# Designing a minibinder for bacterial deoxyribonuclease IV

Oily side chains, charged groups and strand backbone lie side by side at this site on deoxyribonuclease IV, a bacterial DNA repair enzyme. A binder has to cover the oily parts while offering the polar ones something in exchange for the water they lose. All structures and outcomes here come from a model, and none from an experiment.

Target sequence: MGSRREESEAESIERLIEAINDALHRVPNKVSIVVENTAGQGKQIGYKFSQIKTVIDGVANKERIGVCLDTAHAFQAGYDLSHKDGLERTLEEFERLIGFDRLKLIHLNDSKTPVGSRVDRHWHIGEGYIGNEGFKNIVNHPELCNFPGIMETPHKKEEDDIKNMSRIESLVVSNSS

Starting binder, 63 residues: MTDEEIDEIIEESKRRPIFYRKKIKEEIEDFDIEETKELLKKLSPLKDFVSMEMFPGFLILKL

Predicted structure:
Amino acid sequence: MGSRREESEAESIERLIEAINDALHRVPNKVSIVVENTAGQGKQIGYKFSQIKTVIDGVANKERIGVCLDTAHAFQAGYDLSHKDGLERTLEEFERLIGFDRLKLIHLNDSKTPVGSRVDRHWHIGEGYIGNEGFKNIVNHPELCNFPGIMETPHKKEEDDIKNMSRIESLVVSNSS
Amino acid sequence: MTDEEIDEIIEESKRRPIFYRKKIKEEIEDFDIEETKELLKKLSPLKDFVSMEMFPGFLILKL
Repeated sequence: MGSRREESEAESIERLIEAINDALHRVPNKVSIVVENTAGQGKQIGYKFSQIKTVIDGVANKERIGVCLDTAHAFQAGYDLSHKDGLERTLEEFERLIGFDRLKLIHLNDSKTPVGSRVDRHWHIGEGYIGNEGFKNIVNHPELCNFPGIMETPHKKEEDDIKNMSRIESLVVSNSS
Repeated sequence: MTDEEIDEIIEESKRRPIFYRKKIKEEIEDFDIEETKELLKKLSPLKDFVSMEMFPGFLILKL
């Protein structure tokens, strides 16, 4: 077994699958493992949905494996969430490779870097390159709107979290919220 | 993983704001920290490779 610092992408995915399978087998409880997509910075894996599909396919306990979709990471990896057509193409690929029945939660983060940058920098909702229109499309999308959205936006001061929550809430188009 | 590392993961996970379009908290099970810790401890081989976050019912691996 080679050095972890020198592994290939395929070796990294295999090591991840092995560790997940071992953990789920050794700990029979109700907790599921959820894998999150990445920006593809450096040697990160999981920036393409096909890589996440490979991980899921390798996990034996299909009932305890799911996916988290991070909006900034997908954008940074090249999935253009800033436009309605880009969001639709992204979700079509997500359904084809992963499936919405595996989606468990969303990380709601804007991006300080442009689409496809492969640079992982979260930003305040509406103030980054995804923007207000991108997030309006995201939070109102029928396949996404009923999942919890965890914010990993900058939080230098407590009011930062309040601002980002207020922004997201203002973008919801609904009578019933 | 050390207990201190686990506690830091728990603290940060609890701090993050969560948006729910519809406030149906009754469908989300209580956050069972001890069951999640059991799973976290068995993922120690990945600690230098992924970062980890907790959410009720889920252990999230940030690849």

Replacements are always in the binder. Each design builds on the best design so far and is compared with it, and only improvements carry forward.

## 1. What does E29I+L61F do?

Result: Computed binding is about the same.

Binder position 29 makes no lasting contact either way. F61, on the binder's second strand, keeps leucine's packing against target I20 and I33 and its backbone hydrogen bonds to target V34 and E36. The ring also reaches target L16, but neighbouring binder residues lose some packing, which may cancel the gain.

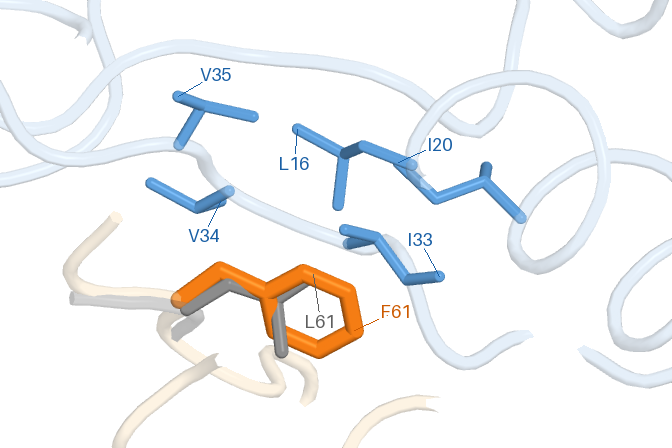
L61F near target L16, I20 and I33, with the old side chain gray, the new one orange and target residues blue. Throughout, dashed lines are the polar contacts of just the one model drawn; only those that persist from model to model count as bonds in the text.

## 2. How does E29Q+F55L fare?

Result: The model finds this design less likely to bind.

Binder position 29 again stays off the target. F55, on the first strand, covers target L105, P148 and I150, whereas leucine reaches only I150. Losing the broad ring over this oily patch is the likelier cause.

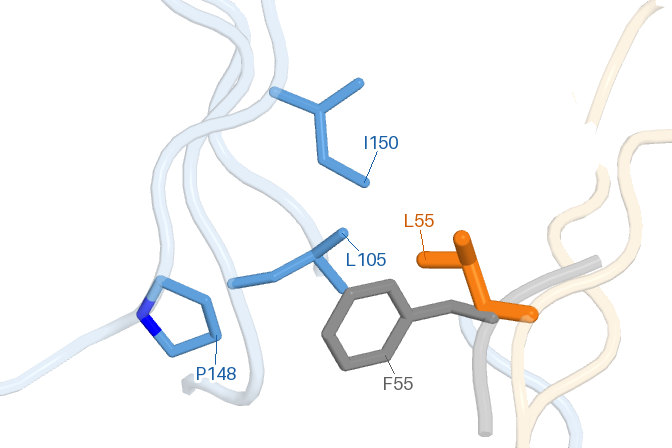
F55L beside target L105, P148 and I150.

## 3. What happens with F19W+G57N?

Result: Predicted binding holds roughly steady.

Binder loop residue F19 lies against target L108, M165, I168, E169 and V172. Tryptophan trades E169 for V139 and keeps the backbone bond to target G149, so either ring appears to suit this largely hydrophobic spot. Binder N57 keeps its backbone bond to target S32 and adds contact with target K30.

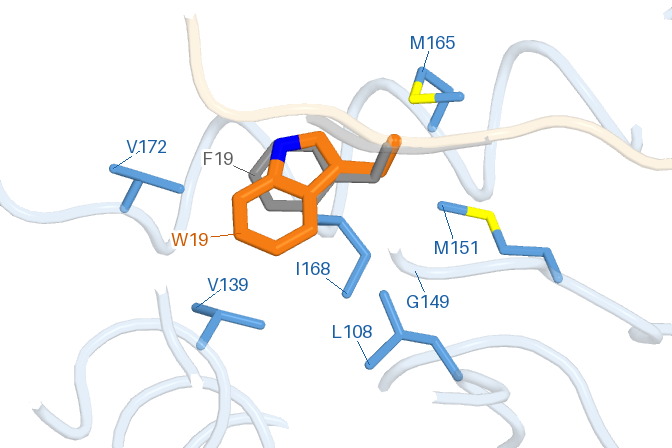
F19W among target L108, V139, M165, I168 and V172.

## 4. Does E35D+L43M change anything?

Result: Computed binding hardly moves.

Both replacements sit in the binder's third helix. D35, like glutamate, bonds to target N29 through its backbone. M43 gives up target A23 but stays on I33, a modest change between two hydrophobic side chains.

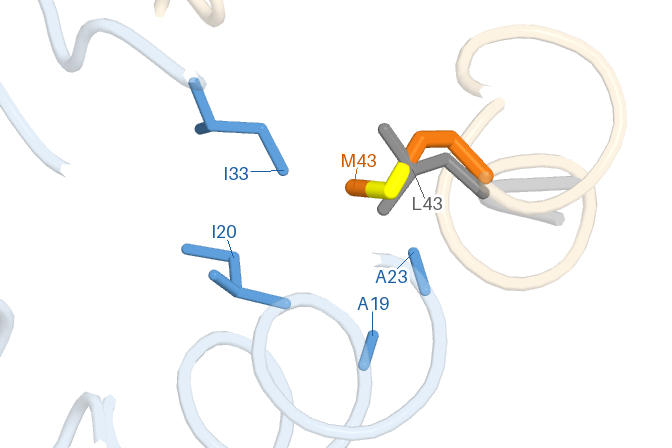
L43M near target A23 and I33.

## 5. What about I60F+K62D?

Result: Computed binding goes down.

On the binder's second strand, F60 retains target V34 and L105 and adds C68. K62 forms a salt bridge with target E152, but aspartate loses it and puts a negative charge beside target E36. Repulsion is plausible, though the bulkier F60 could also contribute.

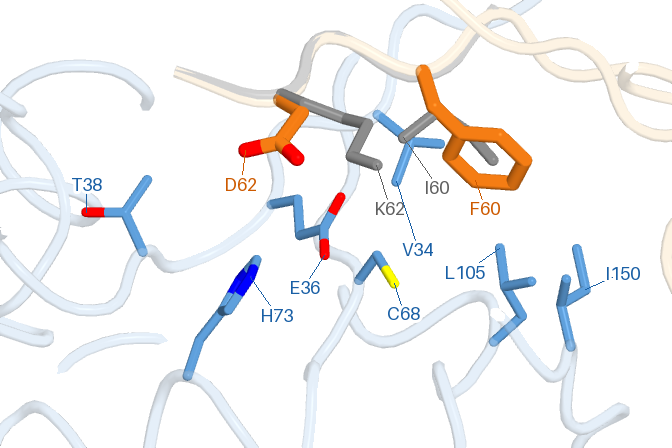
I60F+K62D with target V34, E36, C68 and L105.

## 6. Where does L43V+E53F lead?

Result: By the model, binding is about as likely as before.

The shorter binder V43 only grazes target A23 and I33, where leucine packs. On the first strand, F53 loses a hydrogen bond to target H107 but removes a negative charge near target E36 and E152. Binder R16 now bonds to H107, so losses and gains may balance.

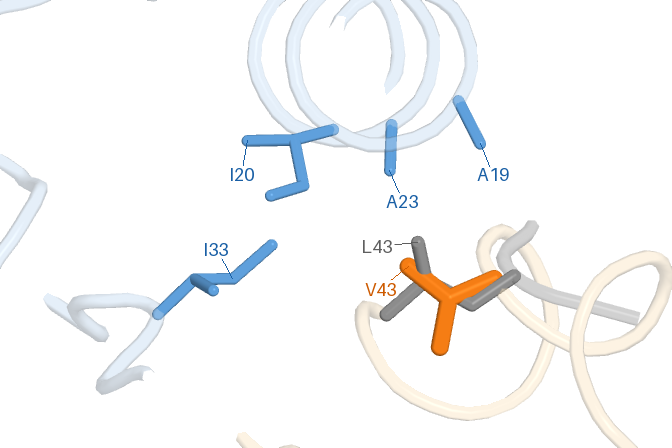
L43V near target A19, A23 and I33.

## 7. What comes of P17R+F55I?

Result: This design is less likely to bind, by the model.

Binder loop residue R17 keeps the backbone bond to target M151 but loses proline's packing against it. Binder I55 touches target L105 and I150 and, like leucine earlier, misses P148. That repetition suggests the ring matters, although losing proline's rigidity may also cost something.

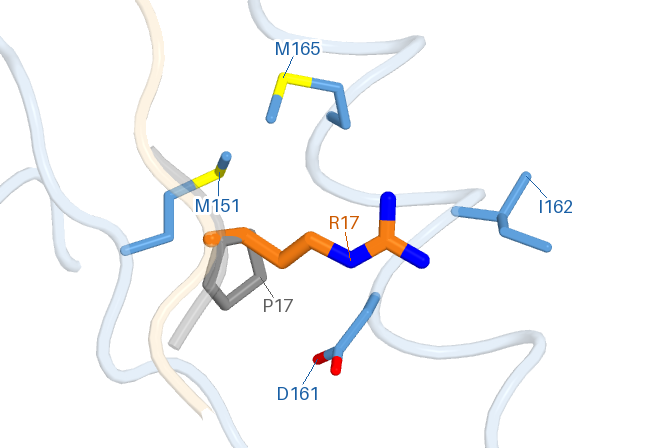
P17R beside target M151 and D161.

## 8. How does the model judge L39Y+L59M?

Result: Computed binding falls sharply.

L39, in the binder's third helix, nestles among target A23, L24, V27, V31 and I33. Tyrosine hydrogen-bonds to target R64 and the V31 backbone, but loses A23, L24 and I33. Strand residue M59 preserves the binder's backbone pairing, so a poor fit at 39 is the stronger suspect.

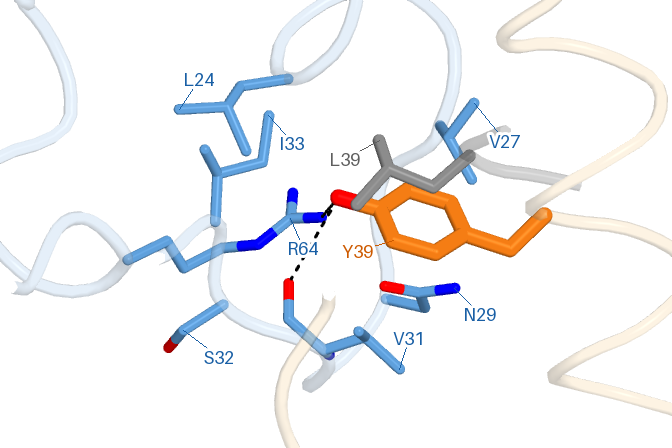
L39Y among target L24, V27, V31, I33 and R64.

## 9. What does L39D+V50I bring?

Result: The binder becomes far less likely to bind in the model.

Binder D39 hydrogen-bonds to target N29 but keeps only V31 from the hydrophobic cluster. Binder loop position 50 merely loses a faint touch on target L16. As with tyrosine, polar bonds seem a poor substitute for leucine's fit.

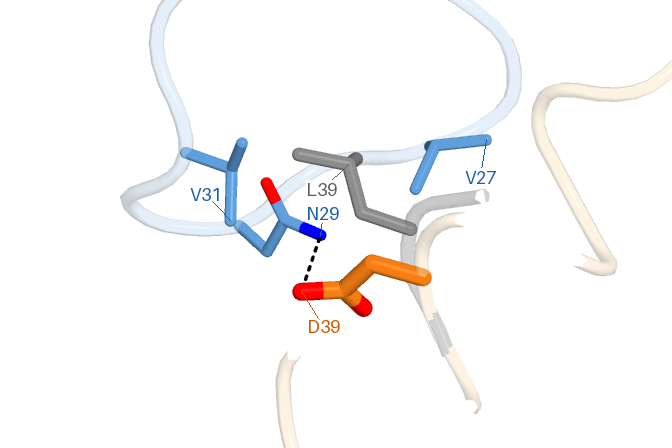
L39D near target V27, N29 and V31, with the old binder laid onto the new pose.

## 10. What is the effect of E27Q+I28Y?

Result: Computed binding goes up, making this the best design so far.

Neither original residue, both in the binder's second helix, holds a steady contact. Q27 still has none, while Y28 reaches target P148. Aromatic rings pack well against proline, which may explain the gain, but the two replacements are not tested separately.

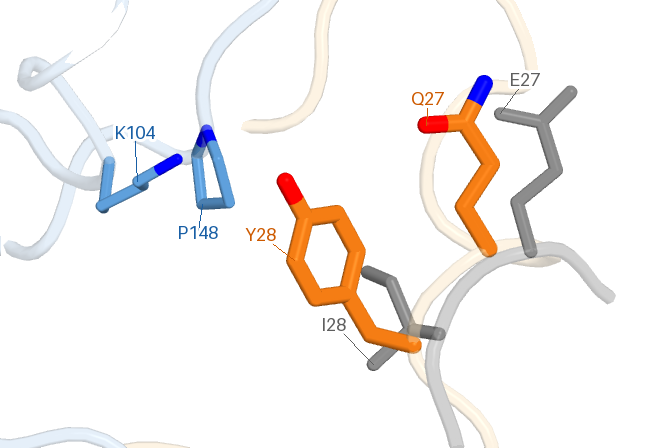
I28Y+E27Q with target K104 and P148.

## 11. How does I18E+E35D perform?

Result: The model rates this design more likely to bind, and both replacements join E27Q+I28Y.

In the binder's loop, I18 only brushes the target, whereas E18 packs against target I150. Nearby, binder F19 gains target V139 and binder K22 gains target C145, though binder K62 loses its bridge to target E152. D35 contacts target N29 as before. A better-seated loop is a possible explanation, but neither replacement is isolated.

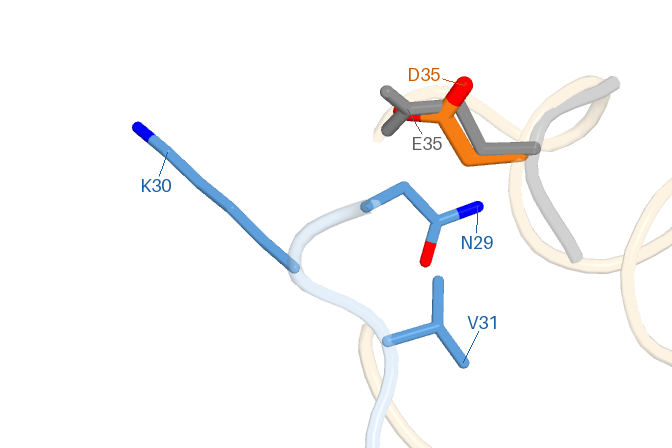
E35D beside target N29, K30 and V31.

## 12. What follows from K47M+F58I?

Result: Predicted binding drops steeply.

In the binder's third helix, M47 gains contacts with target R15, L16 and A19 that lysine lacks. On the second strand, however, F58 spans target S32, V34 and K104, and isoleucine keeps only V34. Binder R21 also loses contacts. The missing ring may unsettle more than its own patch.

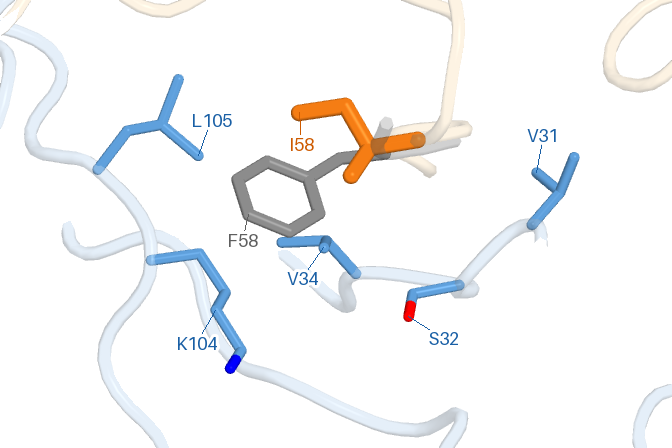
F58I near target S32, V34 and K104.

## 13. And K42E+F58I?

Result: Here too, computed binding goes far down.

Binder E42, in the third helix, turns a like-charge encounter with target R26 into a salt bridge, normally a favorable change. But binder I58 again holds only target V34. Two large drops sharing F58I point toward that replacement and leave the value of K42E unknown.

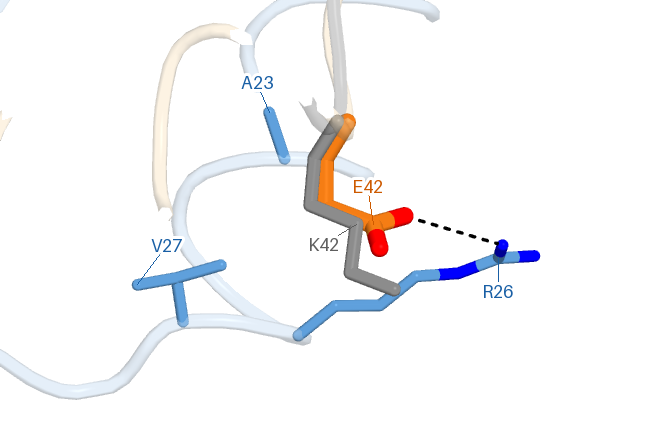
K42E beside target A23, R26 and V27.

## 14. What does the model make of T36S+F49G?

Result: Binding is predicted to be much less likely.

Both sit in the binder's third helix. Serine lacks threonine's methyl group and loosens the contact with target V31. Glycine loses the ring's packing against target S12 and R15, and it tends to destabilize helices. F49G looks the more disruptive, though both could matter.

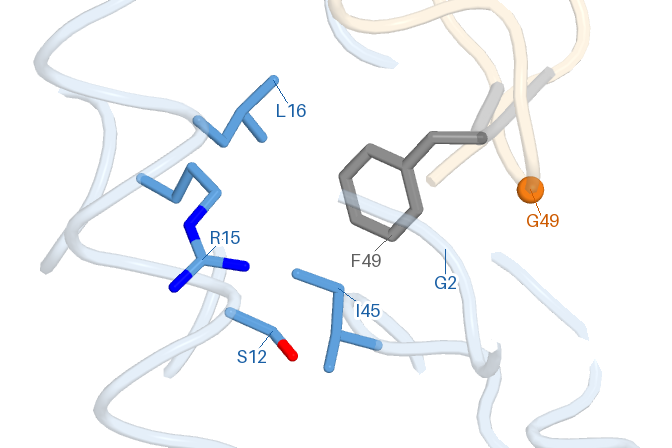
F49G near target S12, R15 and L16.

## 15. How does L46A+E53Y compare?

Result: Computed binding declines.

Binder L46, in the third helix, rests on target L16 and A19, while alanine scarcely reaches A19. Binder Y53 has no lasting contact. Since a ring at 53 is tolerated in design 6, the lost leucine packing is the likelier reason.

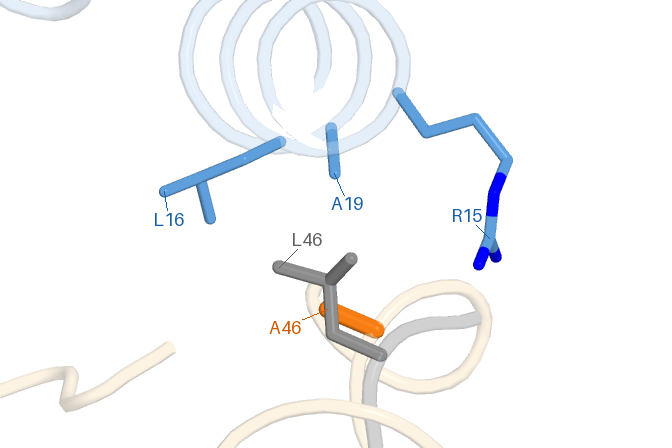
L46A beside target R15, L16 and A19.

## 16. What does P45Q+G57M do?

Result: By the model, this design is far less likely to bind.

Binder helix position 45 touches the target only lightly either way, and loop residue M57 keeps the backbone bond to target S32. Binder K22 and L46 lose some packing, but the contacts do not explain so large a drop. Replacing proline and glycine may disturb the binder's own shape.

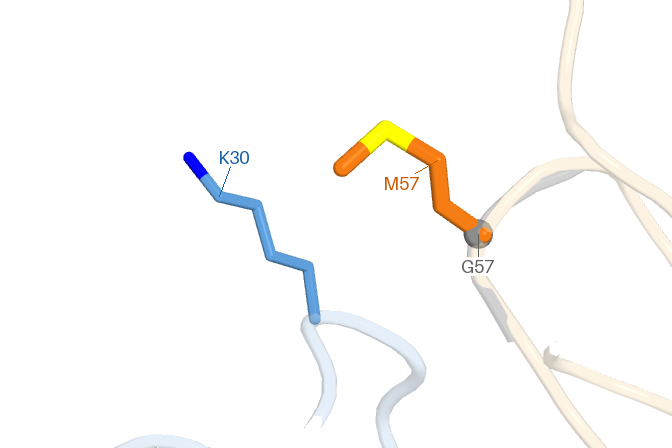
G57M near target K30.

## What the predictions favor

Design 11 is the best overall. It carries I18E+E27Q+I28Y+E35D and is far more likely to bind than the start, by the model, with a confidently predicted interface.

Final binder: MTDEEIDEIIEESKRRPEFYRKKIKEQYEDFDIEDTKELLKKLSPLKDFVSMEMFPGFLILKL

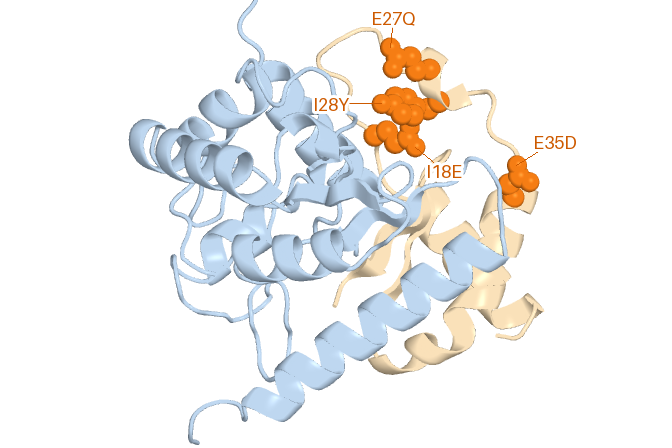
The final complex, with the target pale blue, the binder pale orange and side chains that differ from the start as orange spheres.

The predictions favor a binder that pairs its second strand with target S32, V34 and E36 and surrounds that pairing with well-fitted hydrophobic side chains. Since replacements come in pairs, each preference is an inference.

In the binder's third helix, the model favors leucine at 39 for the cluster around target L24 and I33, leucine at 46 for target L16, and phenylalanine at 49 for target S12 and R15. It also favors phenylalanine at binder 55 and 58, over target P148 and V34 respectively. Binder 19 accepts either large ring tried, while 43 and 61 allow some hydrophobic variation. Tyrosine at binder 28 and glutamate at 18 are worth keeping with their partner replacements.

The changes to avoid, on these predictions, are polar groups at binder 39, smaller side chains at 46, 49, 55 or 58, an acid at 62 beside target E36, and replacing P45 and G57 together. A new hydrogen bond or salt bridge does not rescue computed binding in the designs that lose the packing at 39 or 58.